A glutamate set among arginines on the exposed face of a helix marked the centre of this site, on a site-specific integrase from Pseudomonadota (the sequence may cover only one domain). The binder was a nanobody. All structures and outcomes here were predicted by a model, and none has been tested experimentally.

Target sequence: ERSRRHEPIEEQYMLSALELREPRADGTYADASHNPWIRPIVQLAIETAMRRGEIFELRWRHVNLDRRTAHLPATKNGLPRTVPLSPKAIQLLKDLPRSLCGRVFPTTADALKKAFVRGLERARLKYLGDCGMAQVTPQEDFLVNLRFHDLRHEATCRLATKLPNLIELASVTGHREVNMLKRYYNITAEELAAKLA

Starting nanobody: EVQLVESGGGLVQTGGSLRLSCTASGSISSIYPMGWYRQVPGTQYELVAGIFSDGGLFYEDSVKGRFTISRDNAKNTLYLQMNSLKPEDTGMYYCAGLDSSTGRASWGQGTQVTVSS

Here is the predicted structure of the unmutated complex.
Amino acid sequence: ERSRRHEPIEEQYMLSALELREPRADGTYADASHNPWIRPIVQLAIETAMRRGEIFELRWRHVNLDRRTAHLPATKNGLPRTVPLSPKAIQLLKDLPRSLCGRVFPTTADALKKAFVRGLERARLKYLGDCGMAQVTPQEDFLVNLRFHDLRHEATCRLATKLPNLIELASVTGHREVNMLKRYYNITAEELAAKLA
Amino acid sequence: EVQLVESGGGLVQTGGSLRLSCTASGSISSIYPMGWYRQVPGTQYELVAGIFSDGGLFYEDSVKGRFTISRDNAKNTLYLQMNSLKPEDTGMYYCAGLDSSTGRASWGQGTQVTVSS
Repeated sequence: ERSRRHEPIEEQYMLSALELREPRADGTYADASHNPWIRPIVQLAIETAMRRGEIFELRWRHVNLDRRTAHLPATKNGLPRTVPLSPKAIQLLKDLPRSLCGRVFPTTADALKKAFVRGLERARLKYLGDCGMAQVTPQEDFLVNLRFHDLRHEATCRLATKLPNLIELASVTGHREVNMLKRYYNITAEELAAKLA
Repeated sequence: EVQLVESGGGLVQTGGSLRLSCTASGSISSIYPMGWYRQVPGTQYELVAGIFSDGGLFYEDSVKGRFTISRDNAKNTLYLQMNSLKPEDTGMYYCAGLDSSTGRASWGQGTQVTVSS
């Protein structure tokens, strides 16, 4: 089980690097992000802890902006569930153009993978230059070995602060067993004793 | 630990060309991404061009169509071909790269490019 969890500063660089850029005169892009969907996909992953495949397959008919939910039908990787959407996730979805095909993110899996990897590498180069200007030794592991799936780990940590009931957390993240979520629960016996007072 | 040394800088007139080289002390096959930066003293390091692990390229908008980044793994060298040079391209040029497995950065010492009008 991976323990890679990105830091807030890594998120800032990653999201900045995923912003759309103007294409070149020959129709290619100057930066690694050719995909207008990768930044909102990453943002949604961080807000909801949804798996990449669940986000990729999300359809507008399963999103209820008024009730603030997104329904995720059964997949190879999980049972069906309905996830709550934070106000930030709602605004993100409202800002998206509507596709004719009904998909929230009408792109390909290969395009997403390329955009993510190139975005991280561009972010690392930007970070390296900023460290040079500030005369600071760059952190060696900055955005190293960060997979899209690792965003779910960070998202789950954030959700755990708002949903301390592990059964509630499991219902949102789609973990089949609450024990898989114990690593987000770090309370001491002393802290528990205080609660019994 | 890979050490990088730049060469190829110099004085050139507007419209001229230079080819910068960044030669590594060892294999660059695992060094991705790599890039060229430039700095006018007292300013930020500007990423001018980059080359990514999948072969994708990045160019800063002001150098598009004039600069070409490339690498030759057999020679452990990163290149920056600079054509149609302008006075605003004047600066100290650095190459840098990141080890894909450790994230450890390597910088060169820089090579000066001066473009006269």

Numbering runs sequentially along each chain and follows no antibody scheme. That glutamate was target E121, and in the starting model it was hydrogen-bonded to binder S53 in CDR2. From the same loop, F52 lay against target R118, E121 and R122, while D54 formed a salt bridge with R118. Further along the helix, binder P33, Y37 and L47 gathered around target L125, and binder A96, L98, A105 and W107 around target L128. Each round introduced a mutation into the best design so far, the parent.

## Round 1: L57I

Against the parent, L57I was predicted to be about equivalent. The CDR2 leucine had no steady contact with the target, and isoleucine only grazed target D31, so moving the branch point probably changed little that the target could sense. The parent was kept.

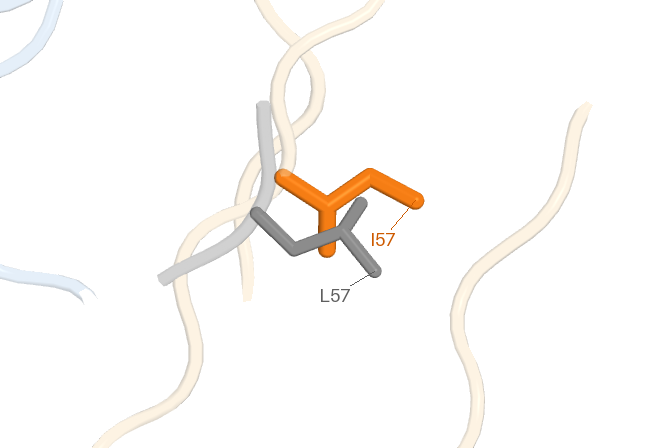
L57I, with the old side chain in gray and the new in orange; target residues, blue in close-ups, are too distant to be drawn here. Only one of the repeated predictions is pictured each time, with dashes for its possible hydrogen bonds; the text counts only contacts that most of the models share.

## Round 2: F52R

For F52R, the prediction was much weaker binding than the parent's. Arginine still lay against target R118 and E121, but it lost the ring's contact with R122 and brought a positive charge close to R118. Repulsion probably outweighed any attraction to the glutamate. Contacts shifted elsewhere too, with binder L98 and A105 coming away from target L128. The mutation was dropped.

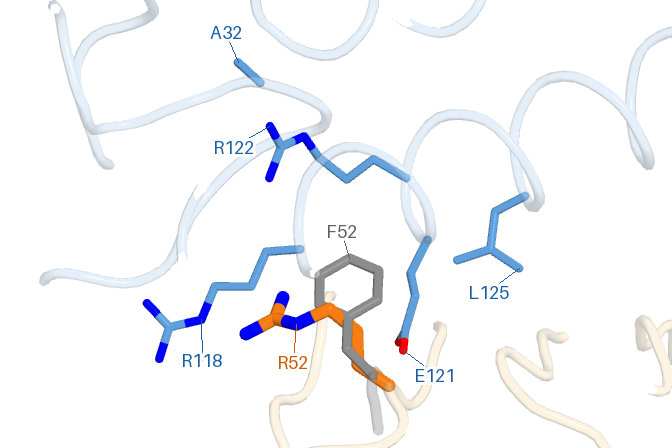
F52R with target R118, E121, R122 and L125.

## Round 3: R104K

R104K had essentially no effect on predicted binding. The CDR3 arginine formed a salt bridge with E140 in a target loop, and lysine, carrying the same charge, kept the bridge and rested against the glutamate. R104 stayed.

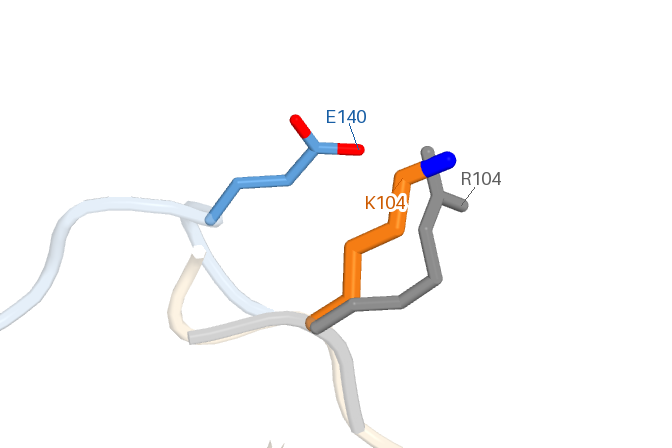
R104K with target E140.

## Round 4: S53Y

Introduced into the parent, S53Y impaired predicted binding. The backbone hydrogen bond to target E121 survived, but the one from the serine hydroxyl was lost. Tyrosine made no contact in its place, and I suspect the large ring was awkward to accommodate so near the helix. Serine was retained.

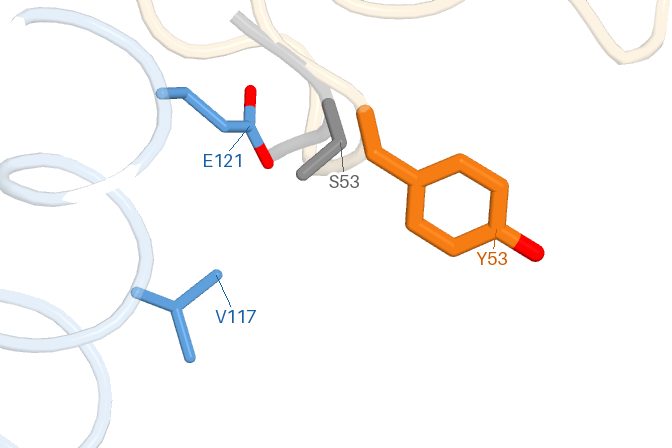
S53Y with target V117 and E121.

## Round 5: G103H

Compared with the parent, G103H was predicted to bind more strongly. This CDR3 glycine had only skimmed target R124, E140 and V144, whereas histidine settled against E140 and V144. An imidazole is flat yet polar, which plausibly suited a patch shared by a valine and a carboxylate. The G103H design became the parent.

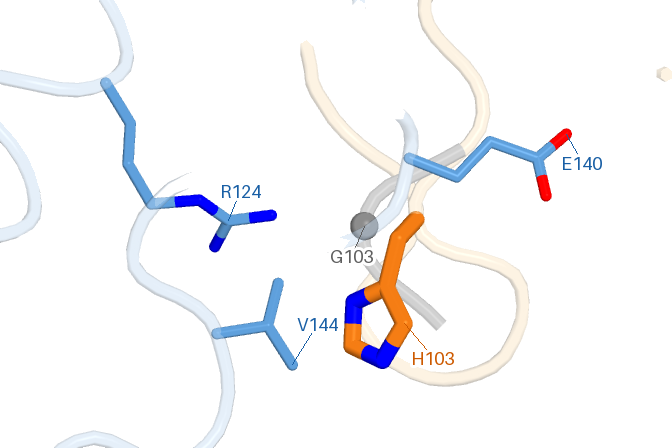
G103H with target R124, E140 and V144.

## Round 6: F52W

With F52W, computed binding fell far below the parent's. Phenylalanine had fitted against target R118, E121 and R122, but the tryptophan variant could not be placed reliably on the target, leaving no new contacts to interpret. The larger ring may simply have exceeded the space available. It was not kept.

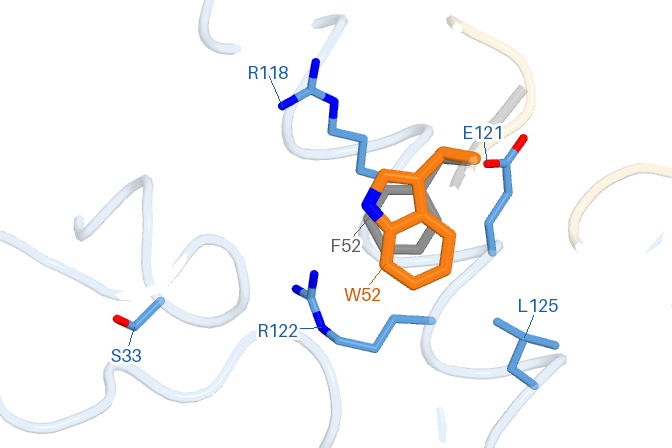
F52W with target R118, E121, R122 and L125.

## Round 7: R104K

R104K, now next to binder H103, left predicted binding about where it was. Arginine had both leaned on target E140 and formed a salt bridge with it, while lysine made only glancing contact. That suggested the bridge contributed little here. The parent stood.

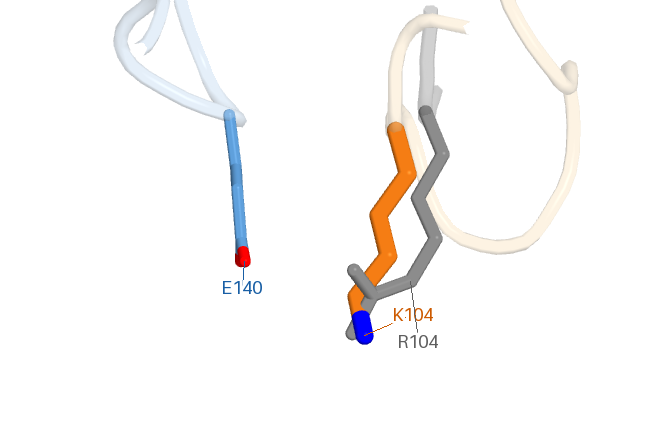
R104K shown beside target E140.

## Round 8: D54Q

Placed in CDR2, D54Q weakened modelled binding. Aspartate had sat against target R118 and paired with its charge; the longer, neutral glutamine gave up both interactions and lay against target V117 instead. That new contact apparently could not repay the loss of the ion pair, and D54 was retained.

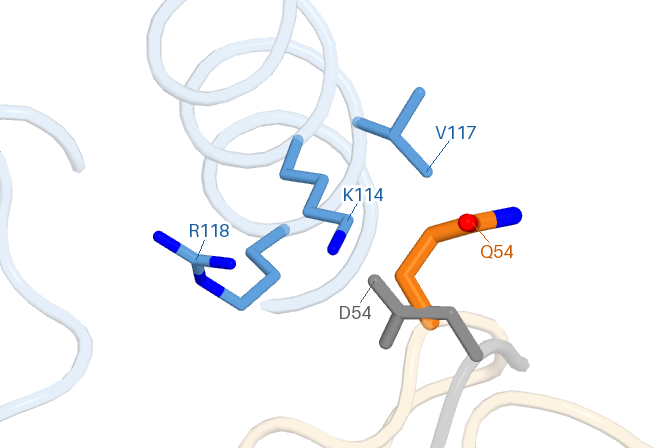
D54Q with target K114, V117 and R118.

## Round 9: F52L

Relative to the parent, F52L came out stronger in the prediction. Leucine kept the contacts with target R118 and E121 and let go of R122, while binder F58 gained a contact with target L125. Taken with the arginine and tryptophan results, this suggested that a compact, nonpolar side chain fitted best against the aliphatic stems of these charged residues, perhaps also giving F58 room to settle. F52L was carried forward alongside G103H.

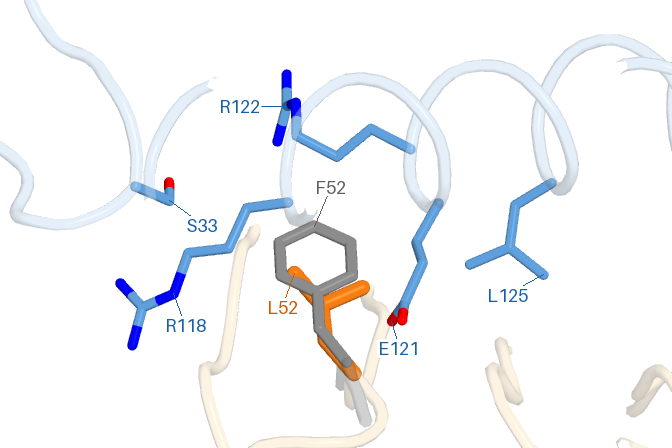
F52L with target R118, E121, R122 and L125.

## Round 10: L57T

For L57T, predicted binding was much the same as the parent's. Leucine by now brushed target D31, and threonine brushed A30, D31 and A32 without engaging any of them firmly. This peripheral position seemed indifferent to whether its side chain was greasy or mildly polar. Leucine stayed.

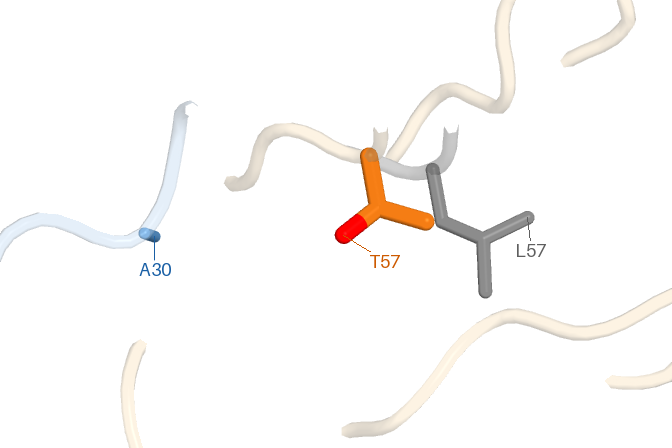
L57T with target A30.

## Round 11: A105G

A105G made no appreciable difference to computed binding. Removing the methyl group from this CDR3 residue loosened its contact with target L128, while binder W107 picked up target G132. The changes may have offset each other, or the methyl may have mattered little. Alanine was kept.

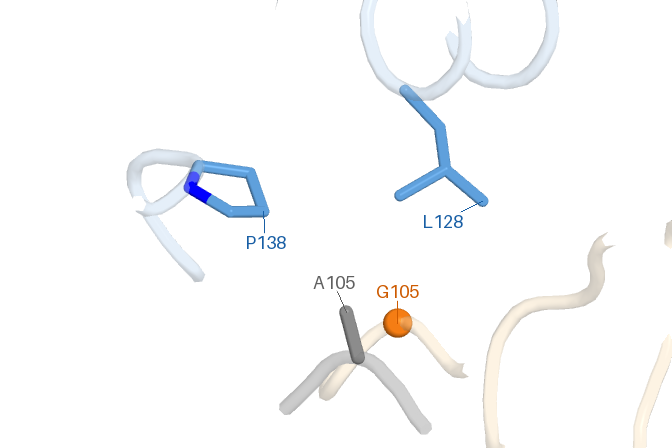
A105G with target L128 and P138.

## Round 12: R104K

Introduced into the F52L/G103H parent, R104K again had no real effect on predicted binding. Lysine lay against target E140 but lacked the arginine's salt bridge, a further sign that this ion pair was dispensable. The parent was unchanged.

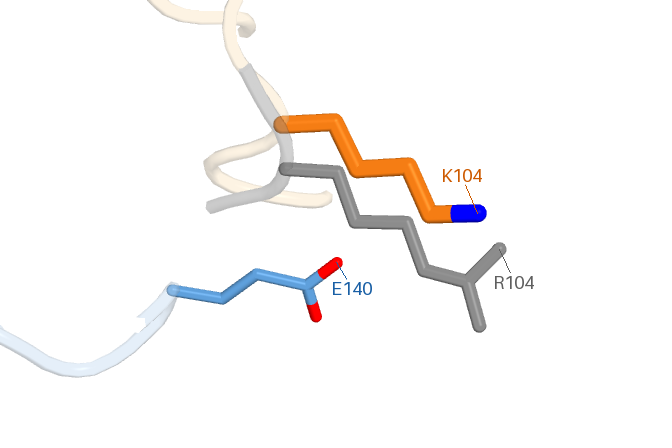
R104K and the neighbouring target residue E140.

## Round 13: S53N

Set against the parent, S53N was about equal in modelled binding. Like tyrosine, asparagine kept the backbone hydrogen bond to target E121 and lost the side-chain one. Since that loss was tolerated here, bulk was the likelier trouble with tyrosine, although the two were tried in different parents. S53 remained.

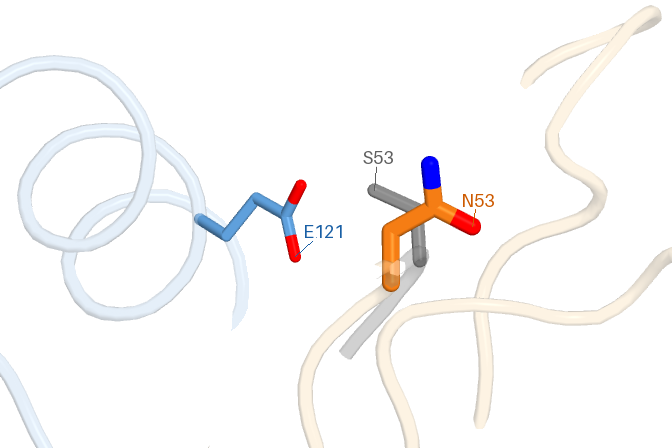
S53N with target E121.

## Round 14: G97V

With G97V, the prediction was weaker binding than the parent's. The CDR3 glycine had lightly touched target L128; valine made no steady target contact, and binder H103 lost its contact with target E140. The effect was probably indirect, with the branched side chain disturbing the loop shape that presented the histidine. Glycine was retained.

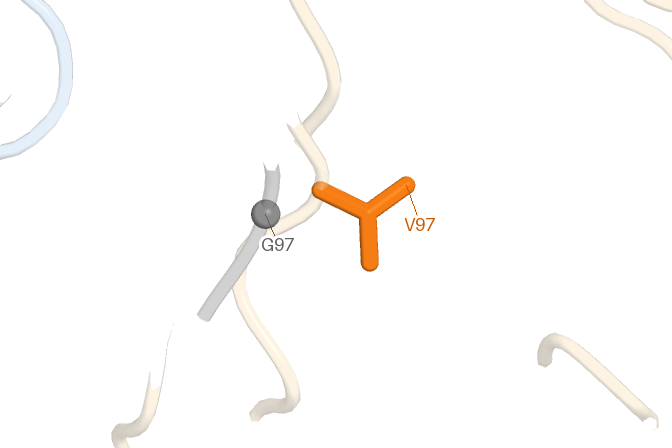
G97V, with no target residue near enough to be drawn.

## Round 15: S101R

S101R left expected binding essentially unchanged. Neither serine nor arginine at this CDR3 position made lasting contact with the target, so the added charge apparently found no partner. The mutation was not adopted.

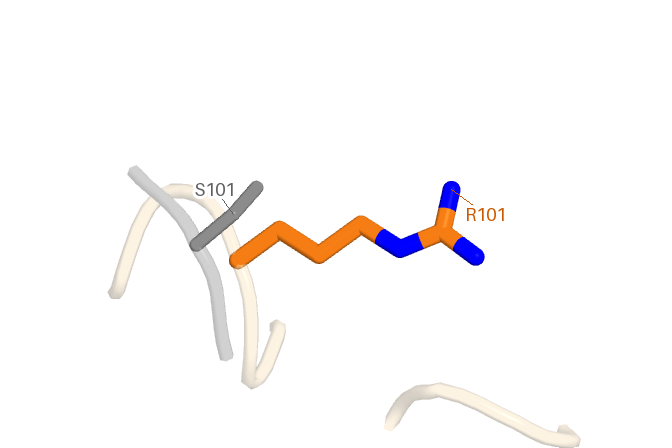
S101R, with no target residue close enough to show.

## Round 16: D54G

Made in this parent, D54G impaired predicted binding. Without the carboxylate the salt bridge to target R118 disappeared, and glycine scarcely reached the arginine. Glutamine and glycine differ greatly in size, so the missing negative charge was the simplest explanation for both results. Aspartate stayed.

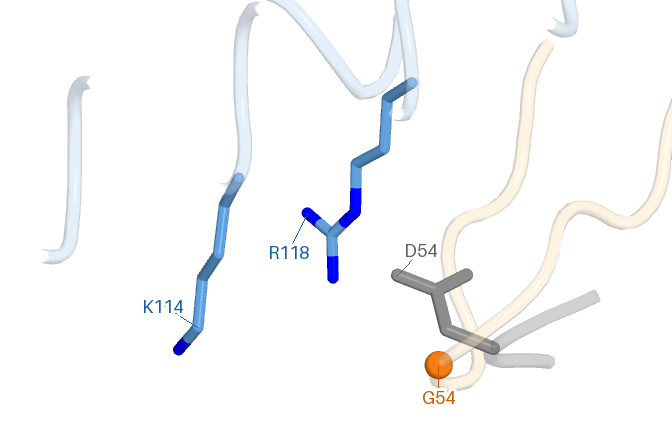
D54G with target K114 and R118.

## The final design

The best design was F52L/G103H, which was predicted to bind better than the starting nanobody and had a confidently modelled interface.

Final nanobody: EVQLVESGGGLVQTGGSLRLSCTASGSISSIYPMGWYRQVPGTQYELVAGILSDGGLFYEDSVKGRFTISRDNAKNTLYLQMNSLKPEDTGMYYCAGLDSSTHRASWGQGTQVTVSS

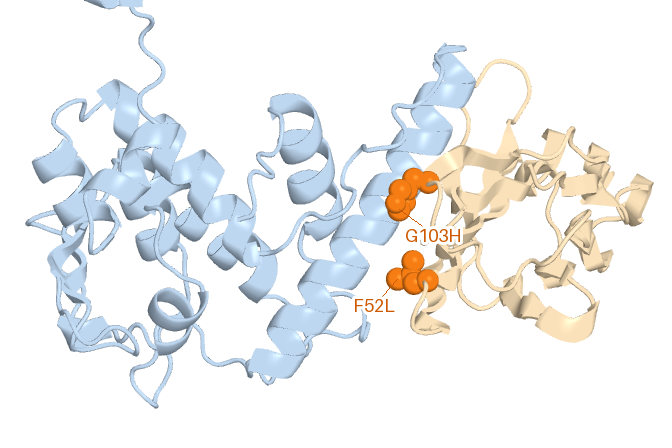
The whole final complex, with the target in pale blue, the binder in pale orange and the side chains of binder L52 and H103 as orange spheres.

## What this target wants

The predictions favored a binder that covered the helix from target R118 to M133 and reached the loop carrying E140 and V144. Binder P33, L47 and F58 surrounded target L125, Y37 hydrogen-bonded to its backbone, and binder L98, A105 and W107 covered target L128. Of these, only A105 was mutated, so the case for nonpolar and aromatic residues there rested on the modelled contacts.

At the charged end of the helix, the predictions favored a medium-sized nonpolar residue at binder position 52, a small one at 53 with its backbone bonded to target E121, and aspartate at 54 facing target R118. In CDR3 they favored histidine over glycine at 103, and glycine over valine at 97. Binder positions 57, 101, 104 and 105 tolerated the mutations tried but gained nothing from them. The changes to avoid were positive charge or a larger ring at 52, a bulky aromatic at 53, loss of the acid at 54 and a branched side chain at 97.